# Designing a minibinder for H/ACA ribonucleoprotein complex subunit 2

A methionine, with its flexible, oily side chain, sits on a target helix about a turn from a glutamate and an aspartate. It marks a mostly helical site on H/ACA ribonucleoprotein complex subunit 2 from Tubulinosematidae, approached here by a 91-residue minibinder. Nothing has been tested at the bench: all structures and effects on binding are computed predictions.

Target sequence: MTTSSIDPRATPLASEDQCSQLYTKIKILRNAKNVRIGINEVTKVLNDGKAQLVAIAADIVPFEIIQTLPMICEDKNVSFIFCRSSAALGNATGVNRASACVIFYTNDNEYKRNDKIIKDLKLTLG

Starting binder: GLTKEERKQILEVLKVAIKYGVKGQPEEIKRKAKRVIEVADLLNDEDFEELVRYFVVAGGYAFMQGDEEDVKTFFINLDSKVKILLRRSRQ

Structure prediction before any mutation:
Amino acid sequence: MTTSSIDPRATPLASEDQCSQLYTKIKILRNAKNVRIGINEVTKVLNDGKAQLVAIAADIVPFEIIQTLPMICEDKNVSFIFCRSSAALGNATGVNRASACVIFYTNDNEYKRNDKIIKDLKLTLG
Amino acid sequence: GLTKEERKQILEVLKVAIKYGVKGQPEEIKRKAKRVIEVADLLNDEDFEELVRYFVVAGGYAFMQGDEEDVKTFFINLDSKVKILLRRSRQ
């Protein structure tokens, strides 16, 4: 079996089942405005303090483009996980291009069920 | 590892590169760049080398392939990285 080389710094790496659940939740939550896409938007949301979970594509070259995201997440106690494919991540978000990262965030309580979806996803991912 | 003279030379090149790269950015981003310059020399050699590598690789990508928003995001992340590296070295 042949797999793409994954940078050793891309940890923790989601299993295939975890990636599938991640993509499903992205599809649900992208329409409810609980998801932002791309390094610029993810950086903005991380600074905002409402961040709940960051998914980062492990196949981004050079790795340094996304290198700071785990560091910032650890600093701010935000959960994060690497997924294997930026193409799959982009597809889940509904854009017609690869995406380097996605962030899940909470809005001021009009979306309480979405907060539970995000919480349950975080438990599933570890 | 780096000699003291090599590190000093690299630090001066880094300072110039940061000052050049931040031209045209808003004042808030210029302040972050200035802070990076001010505290970069406080890092141990390993963390300093990591900061330089990040600047060259991620910064090079932002400057050569990115737009102005990508450059802004790079400096925000550079500032975050130097602060985290410094805090991590202090335990």

Binder helices 3 and 4 form the interface. Each variant makes one swap in the incumbent, the best design so far, and is compared with it. Swaps always refer to binder residues.

## The two contact helices

Is T73S, in helix 4, predicted to harm or help the complex?

Result: Harm it, severely. Binder T73 hydrogen-bonds to target N40 and packs against N40 and T43, whereas the variant cannot be placed reliably on the target. Serine keeps the hydroxyl but lacks the methyl group, suggesting that the packing matters.

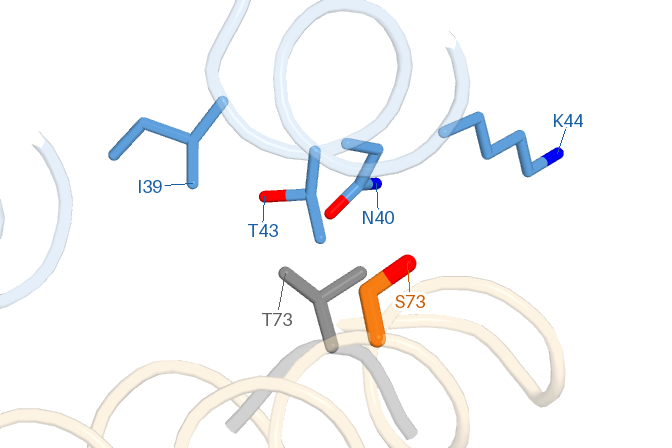
T73S near target I39, N40, T43 and K44, with the old side chain gray, the new one orange and target residues blue. Only one of the repeated predictions is pictured each time, with dashes for its possible hydrogen bonds; only those that persist from model to model count as bonds in the text.

Does predicted binding go down after Y54I, in helix 3?

Result: Yes, steeply. The tyrosine rests against target E64 and T68; with isoleucine, no dependable binding arrangement emerges. A shorter, branched side chain probably cannot cover the same surface as the ring.

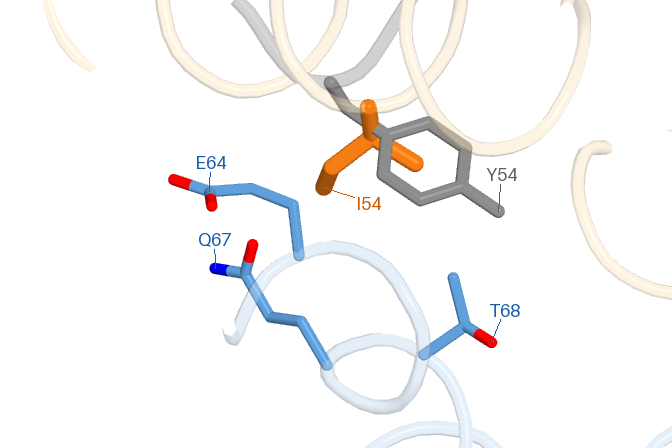
Y54I with target E64, Q67 and T68.

Is the E69H variant, altered in helix 4, expected to bind worse?

Result: Yes, much worse. Binder E69 forms a salt bridge with target K44 and leans on N40. Histidine offers no negative charge for the lysine, which may be why the modelled complex becomes uncertain.

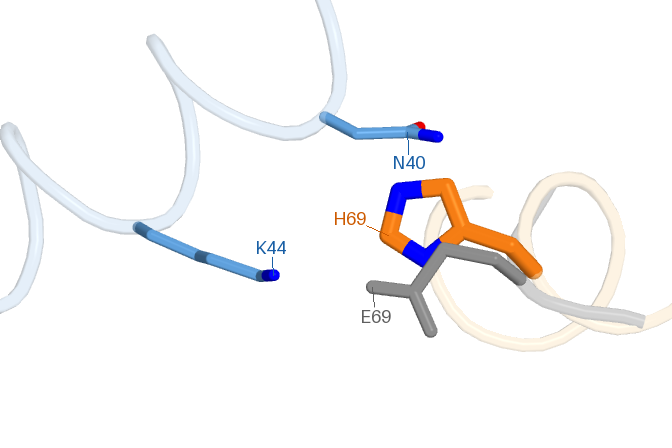
E69H laid onto the earlier design's pose, beside target N40 and K44.

Is R53L, in helix 3, harmful or helpful in the prediction?

Result: Very harmful. The arginine only grazes target E64, yet the leucine variant has no convincing placement. Losing a positive charge near that glutamate could matter, but so faint a contact does not explain the drop.

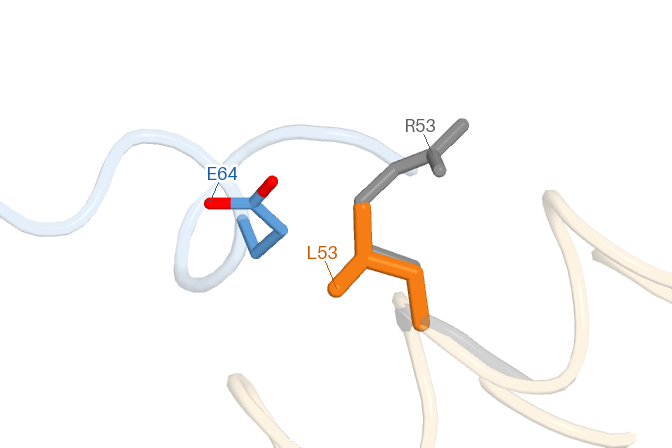
R53L laid onto the earlier design's pose, near target E64.

Does computed binding fall with E69N, in helix 4?

Result: Yes, sharply. Glutamate's contacts with target K44 and N40 give way to an unsettled complex. Asparagine is polar but shorter and neutral; together with histidine, it suggests that this position needs an acid able to reach K44.

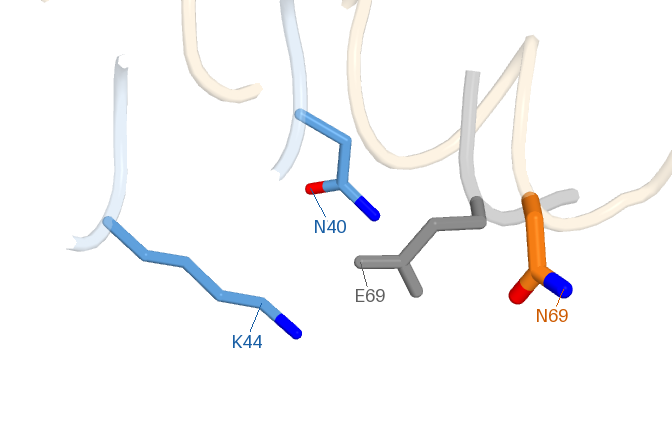
E69N with target N40 and K44.

## The later turns of helix 3

Is the Q65N variant predicted to bind worse?

Result: No, better. Neither glutamine nor the shorter asparagine keeps a steady hold on the target, so direct contacts do not account for the gain. An effect on the binder's own shape is possible. Q65N is carried forward in the new incumbent.

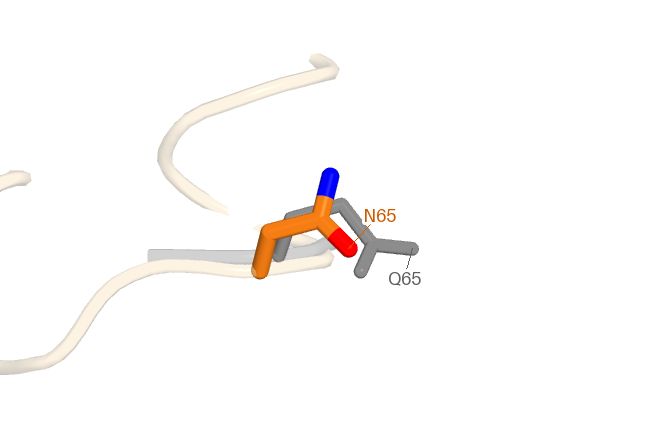
Q65N, with no target residue close enough to draw.

Is M64Q expected to hurt or help the complex?

Result: Hurt it badly. Neither side chain makes lasting contact with the target, but elsewhere binder E69 stops packing against target N40. Replacing an oily residue with a polar one may disturb how the binder's helices sit together.

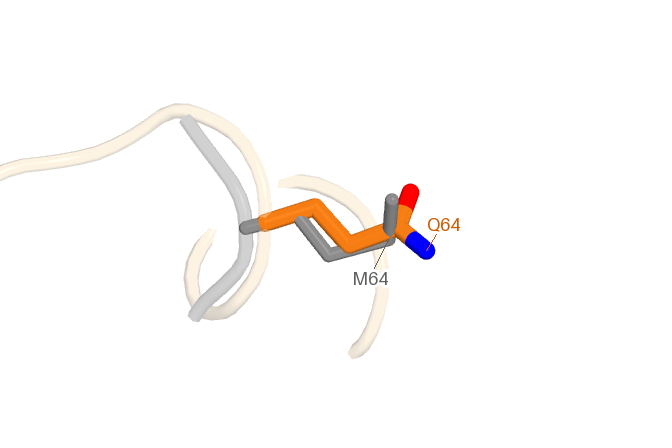
M64Q, with no target residue within drawing range.

Does modelled binding weaken after G60A?

Result: Yes, greatly. The glycine has no persistent target contact, and with alanine the binder's position becomes doubtful. Alanine normally suits helices, so perhaps the fold has no room for its methyl group here; the interface contacts offer no explanation.

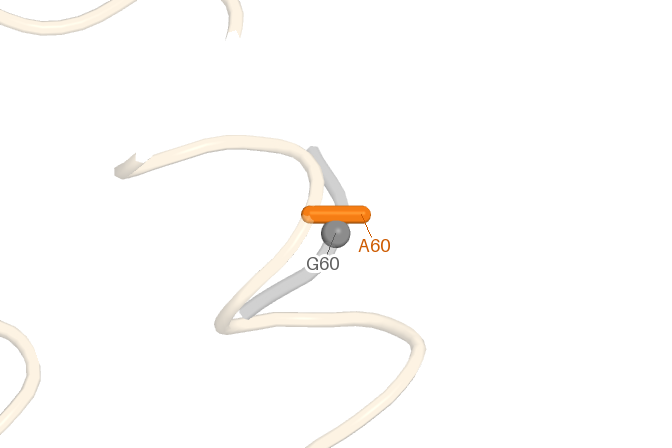
G60A, with no target residue near enough to show.

## The face toward target N40 and T43

Is T73S expected to bind worse when made in the Q65N incumbent?

Result: Yes, far worse. Here the helix 4 threonine packs against target I39 as well as N40 and T43, and still hydrogen-bonds to N40. Serine again yields no trustworthy complex, strengthening the inference that a hydroxyl alone is insufficient.

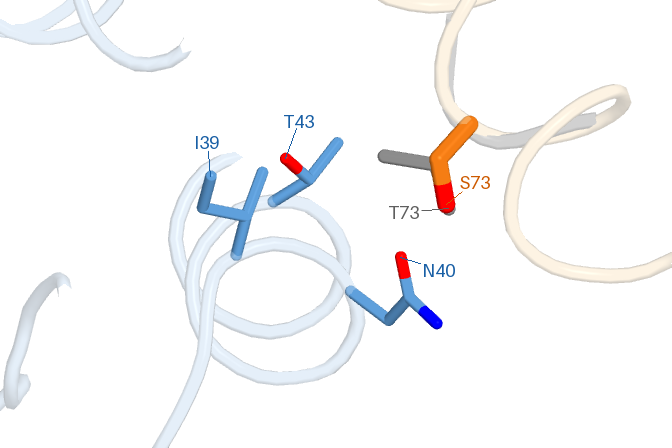
T73S laid onto the earlier design's pose, with target I39, N40 and T43.

Is N77Y, one turn farther along helix 4, predicted to be harmful or helpful?

Result: Strongly harmful. The asparagine links target T43 and T68 through hydrogen bonds and also packs on T68. The tyrosine variant finds no clear fit, plausibly because a large ring cannot reproduce that compact polar bridge.

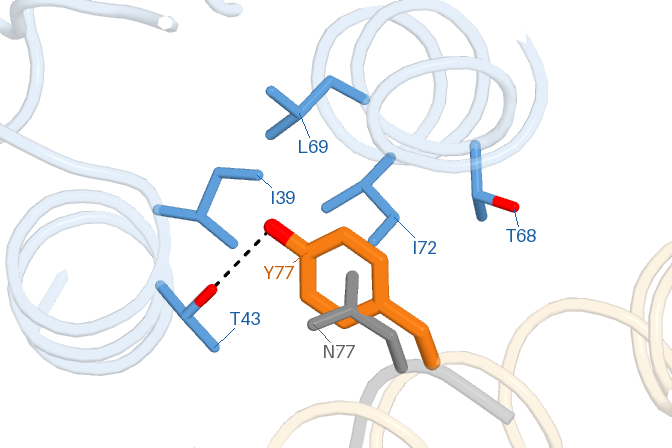
N77Y among target I39, T43, T68, L69 and I72.

## Along the target helix from E64 to D75

Does predicted binding drop with E50Q, in helix 3?

Result: Yes, though not drastically. Glutamate brushes target Q67, while glutamine brushes M71 instead. The swap keeps the size and removes the charge, hinting that an acid suits this spot, although such light contacts are thin evidence.

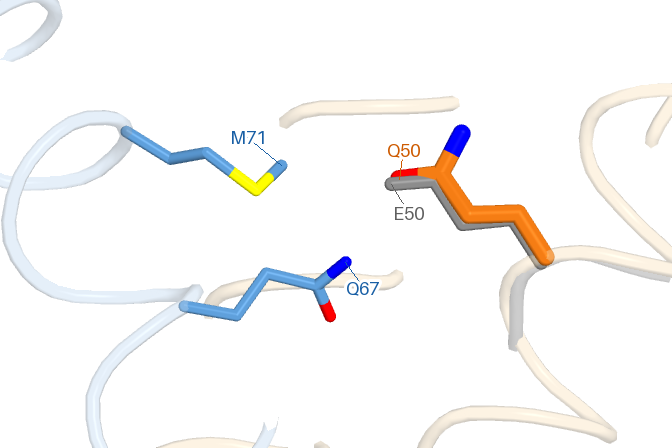
E50Q with target Q67 and M71.

Is the R88Q variant, changed near the end of helix 4, expected to bind worse?

Result: Yes, by a wide margin. In the incumbent, R88 forms a salt bridge with target E74. Neutral glutamine cannot supply that charge pairing, a likely reason its complex is poorly defined.

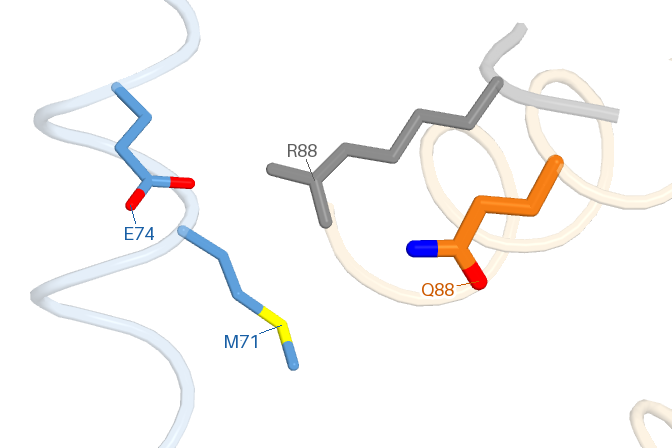
R88Q with target M71 and E74.

Does the prediction make N77S, in helix 4, harmful or helpful?

Result: Highly harmful. Serine can form hydrogen bonds, but it is probably too short to span target T43 and T68 as asparagine does, and no credible complex results. With both a larger and a smaller residue faring poorly, the amide's reach and geometry appear important.

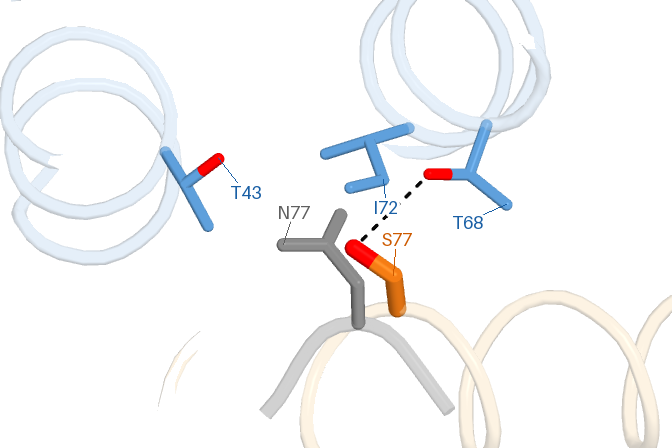
N77S with target T43, T68 and I72.

Does computed binding decline after A58K, in helix 3?

Result: Yes, heavily. Alanine lies against target E64, and the lysine variant has no secure placement. Although lysine could in principle pair with that glutamate, the space may accommodate only a small side chain.

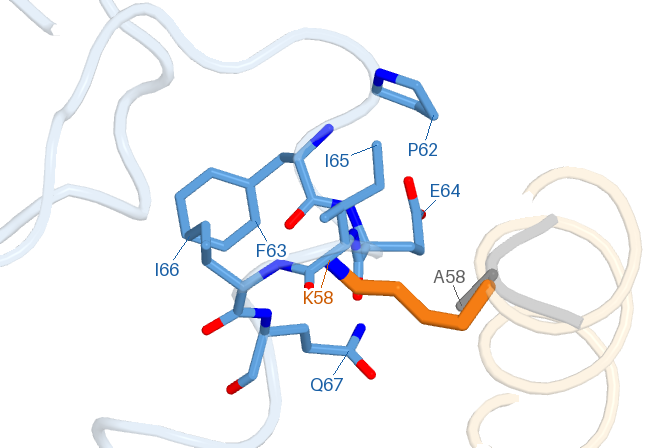
A58K laid onto the earlier design's pose, beside the target stretch from P62 to Q67.

Is the R88E variant, altered in helix 4, predicted to bind worse?

Result: Yes, much worse. The arginine's partner, target E74, would now face a like charge, and the modelled arrangement is unreliable. Since neutral glutamine also fares badly, losing the positive side chain may be explanation enough without invoking repulsion.

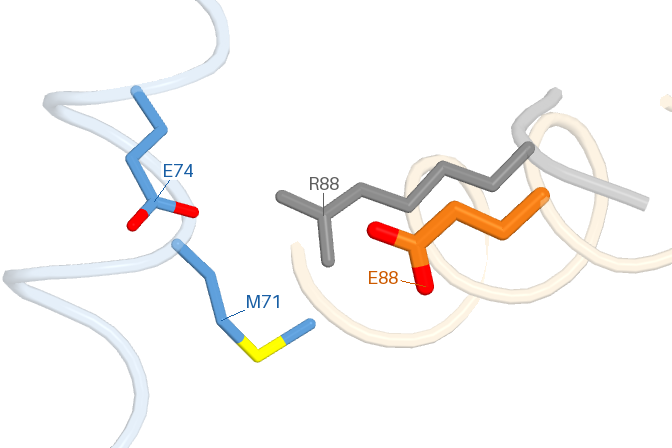
R88E laid onto the earlier design's pose, with target M71 and E74.

Is L85I, in helix 4, expected to harm or help the complex?

Result: Harm it considerably. Leucine packs against target M71, while the isoleucine variant cannot be positioned with confidence. The two are equally large and oily, but isoleucine branches closer to the backbone, which may spoil the fit or strain the helix.

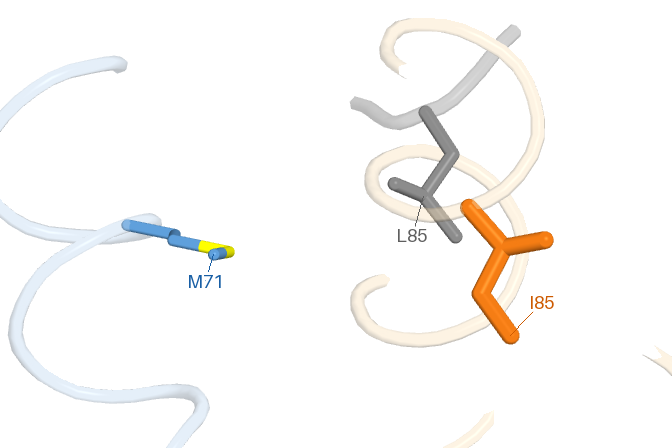
L85I beside target M71.

Does predicted binding go down with K81M, in helix 4?

Result: No, it rises greatly. Lysine hydrogen-bonds to target Q67 and packs against T68 and M71; methionine keeps only the M71 contact. Meanwhile, binder E50 gains a hydrogen bond to Q67, and binder Y54 now packs against that glutamine too. An uncharged, flexible side chain probably suits M71 better while leaving Q67 available to helix 3. K81M joins Q65N in the incumbent.

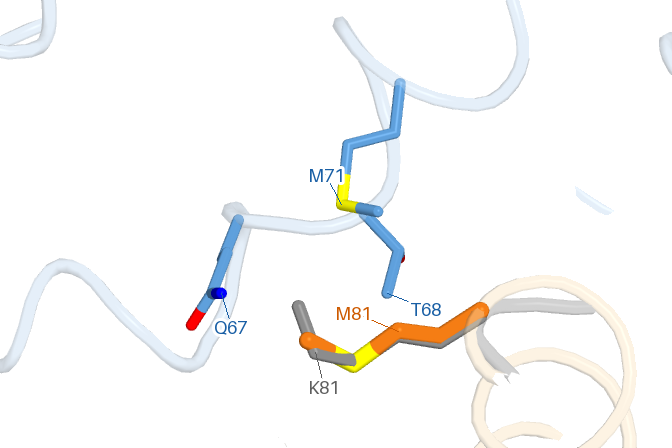
K81M with target Q67, T68 and M71.

## Beside target T43

Is the I76L variant, changed in helix 4, expected to bind worse?

Result: No, about equally. Both side chains pack against target T43, so this position seems to tolerate either branching pattern. The incumbent keeps its isoleucine.

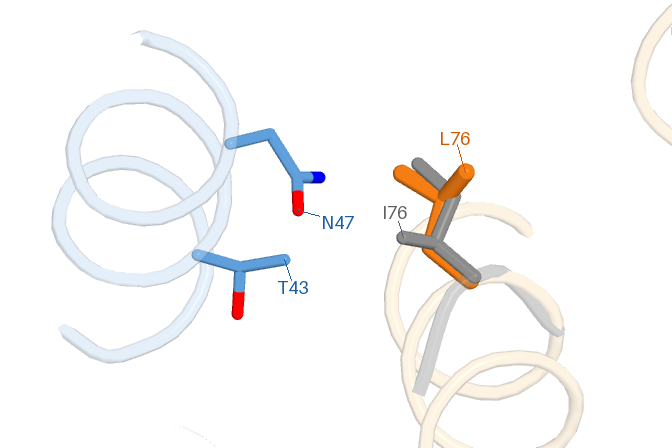
I76L with target T43 and N47.

## What this target wants

The best design is Q65N/K81M, predicted to bind far better than the starting binder, with a confidently modelled interface.

Final binder: GLTKEERKQILEVLKVAIKYGVKGQPEEIKRKAKRVIEVADLLNDEDFEELVRYFVVAGGYAFMNGDEEDVKTFFINLDSMVKILLRRSRQ

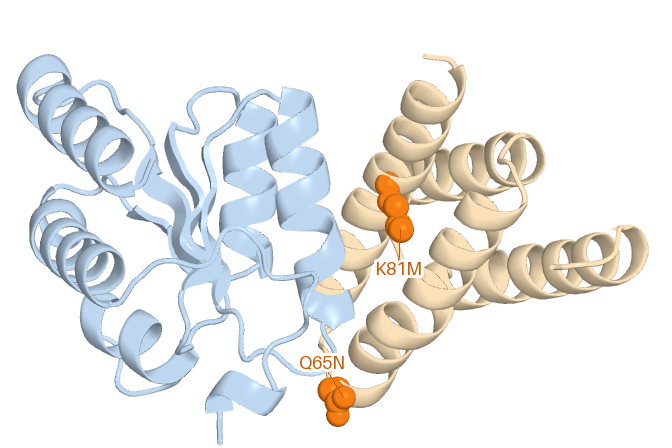
The whole final complex, with the target pale blue, the binder pale orange and the swapped side chains N65 and M81 as orange spheres.

The predictions favor an oily patch on helix 4 around target M71, made by binder M81, I84 and L85. Methionine is preferred to lysine at 81, and leucine to isoleucine at 85. Nearby, compact polar residues suit the target: binder T73 brings both a hydrogen bond and packing to N40, and binder N77 bridges T43 and T68. Binder position 76 accepts isoleucine or leucine.

Complementary charges flank this center. Binder E69 pairs with target K44, and binder R88 with target E74. Binder R87 also pairs with target D75, though no swap tests it.

On helix 3, the predictions favor an aromatic Y54 against target E64, Q67 and T68, a small A58 against E64, and an acidic E50 beside Q67. They also favor binder R53, G60, M64 and N65, despite little or no direct contact.

By these predictions, avoid removing the charge at binder 69 or 88, trimming 73 or 77 to serine, or adding bulk at 58, 60 or 77. Even a conservative swap can carry a large predicted cost at this site.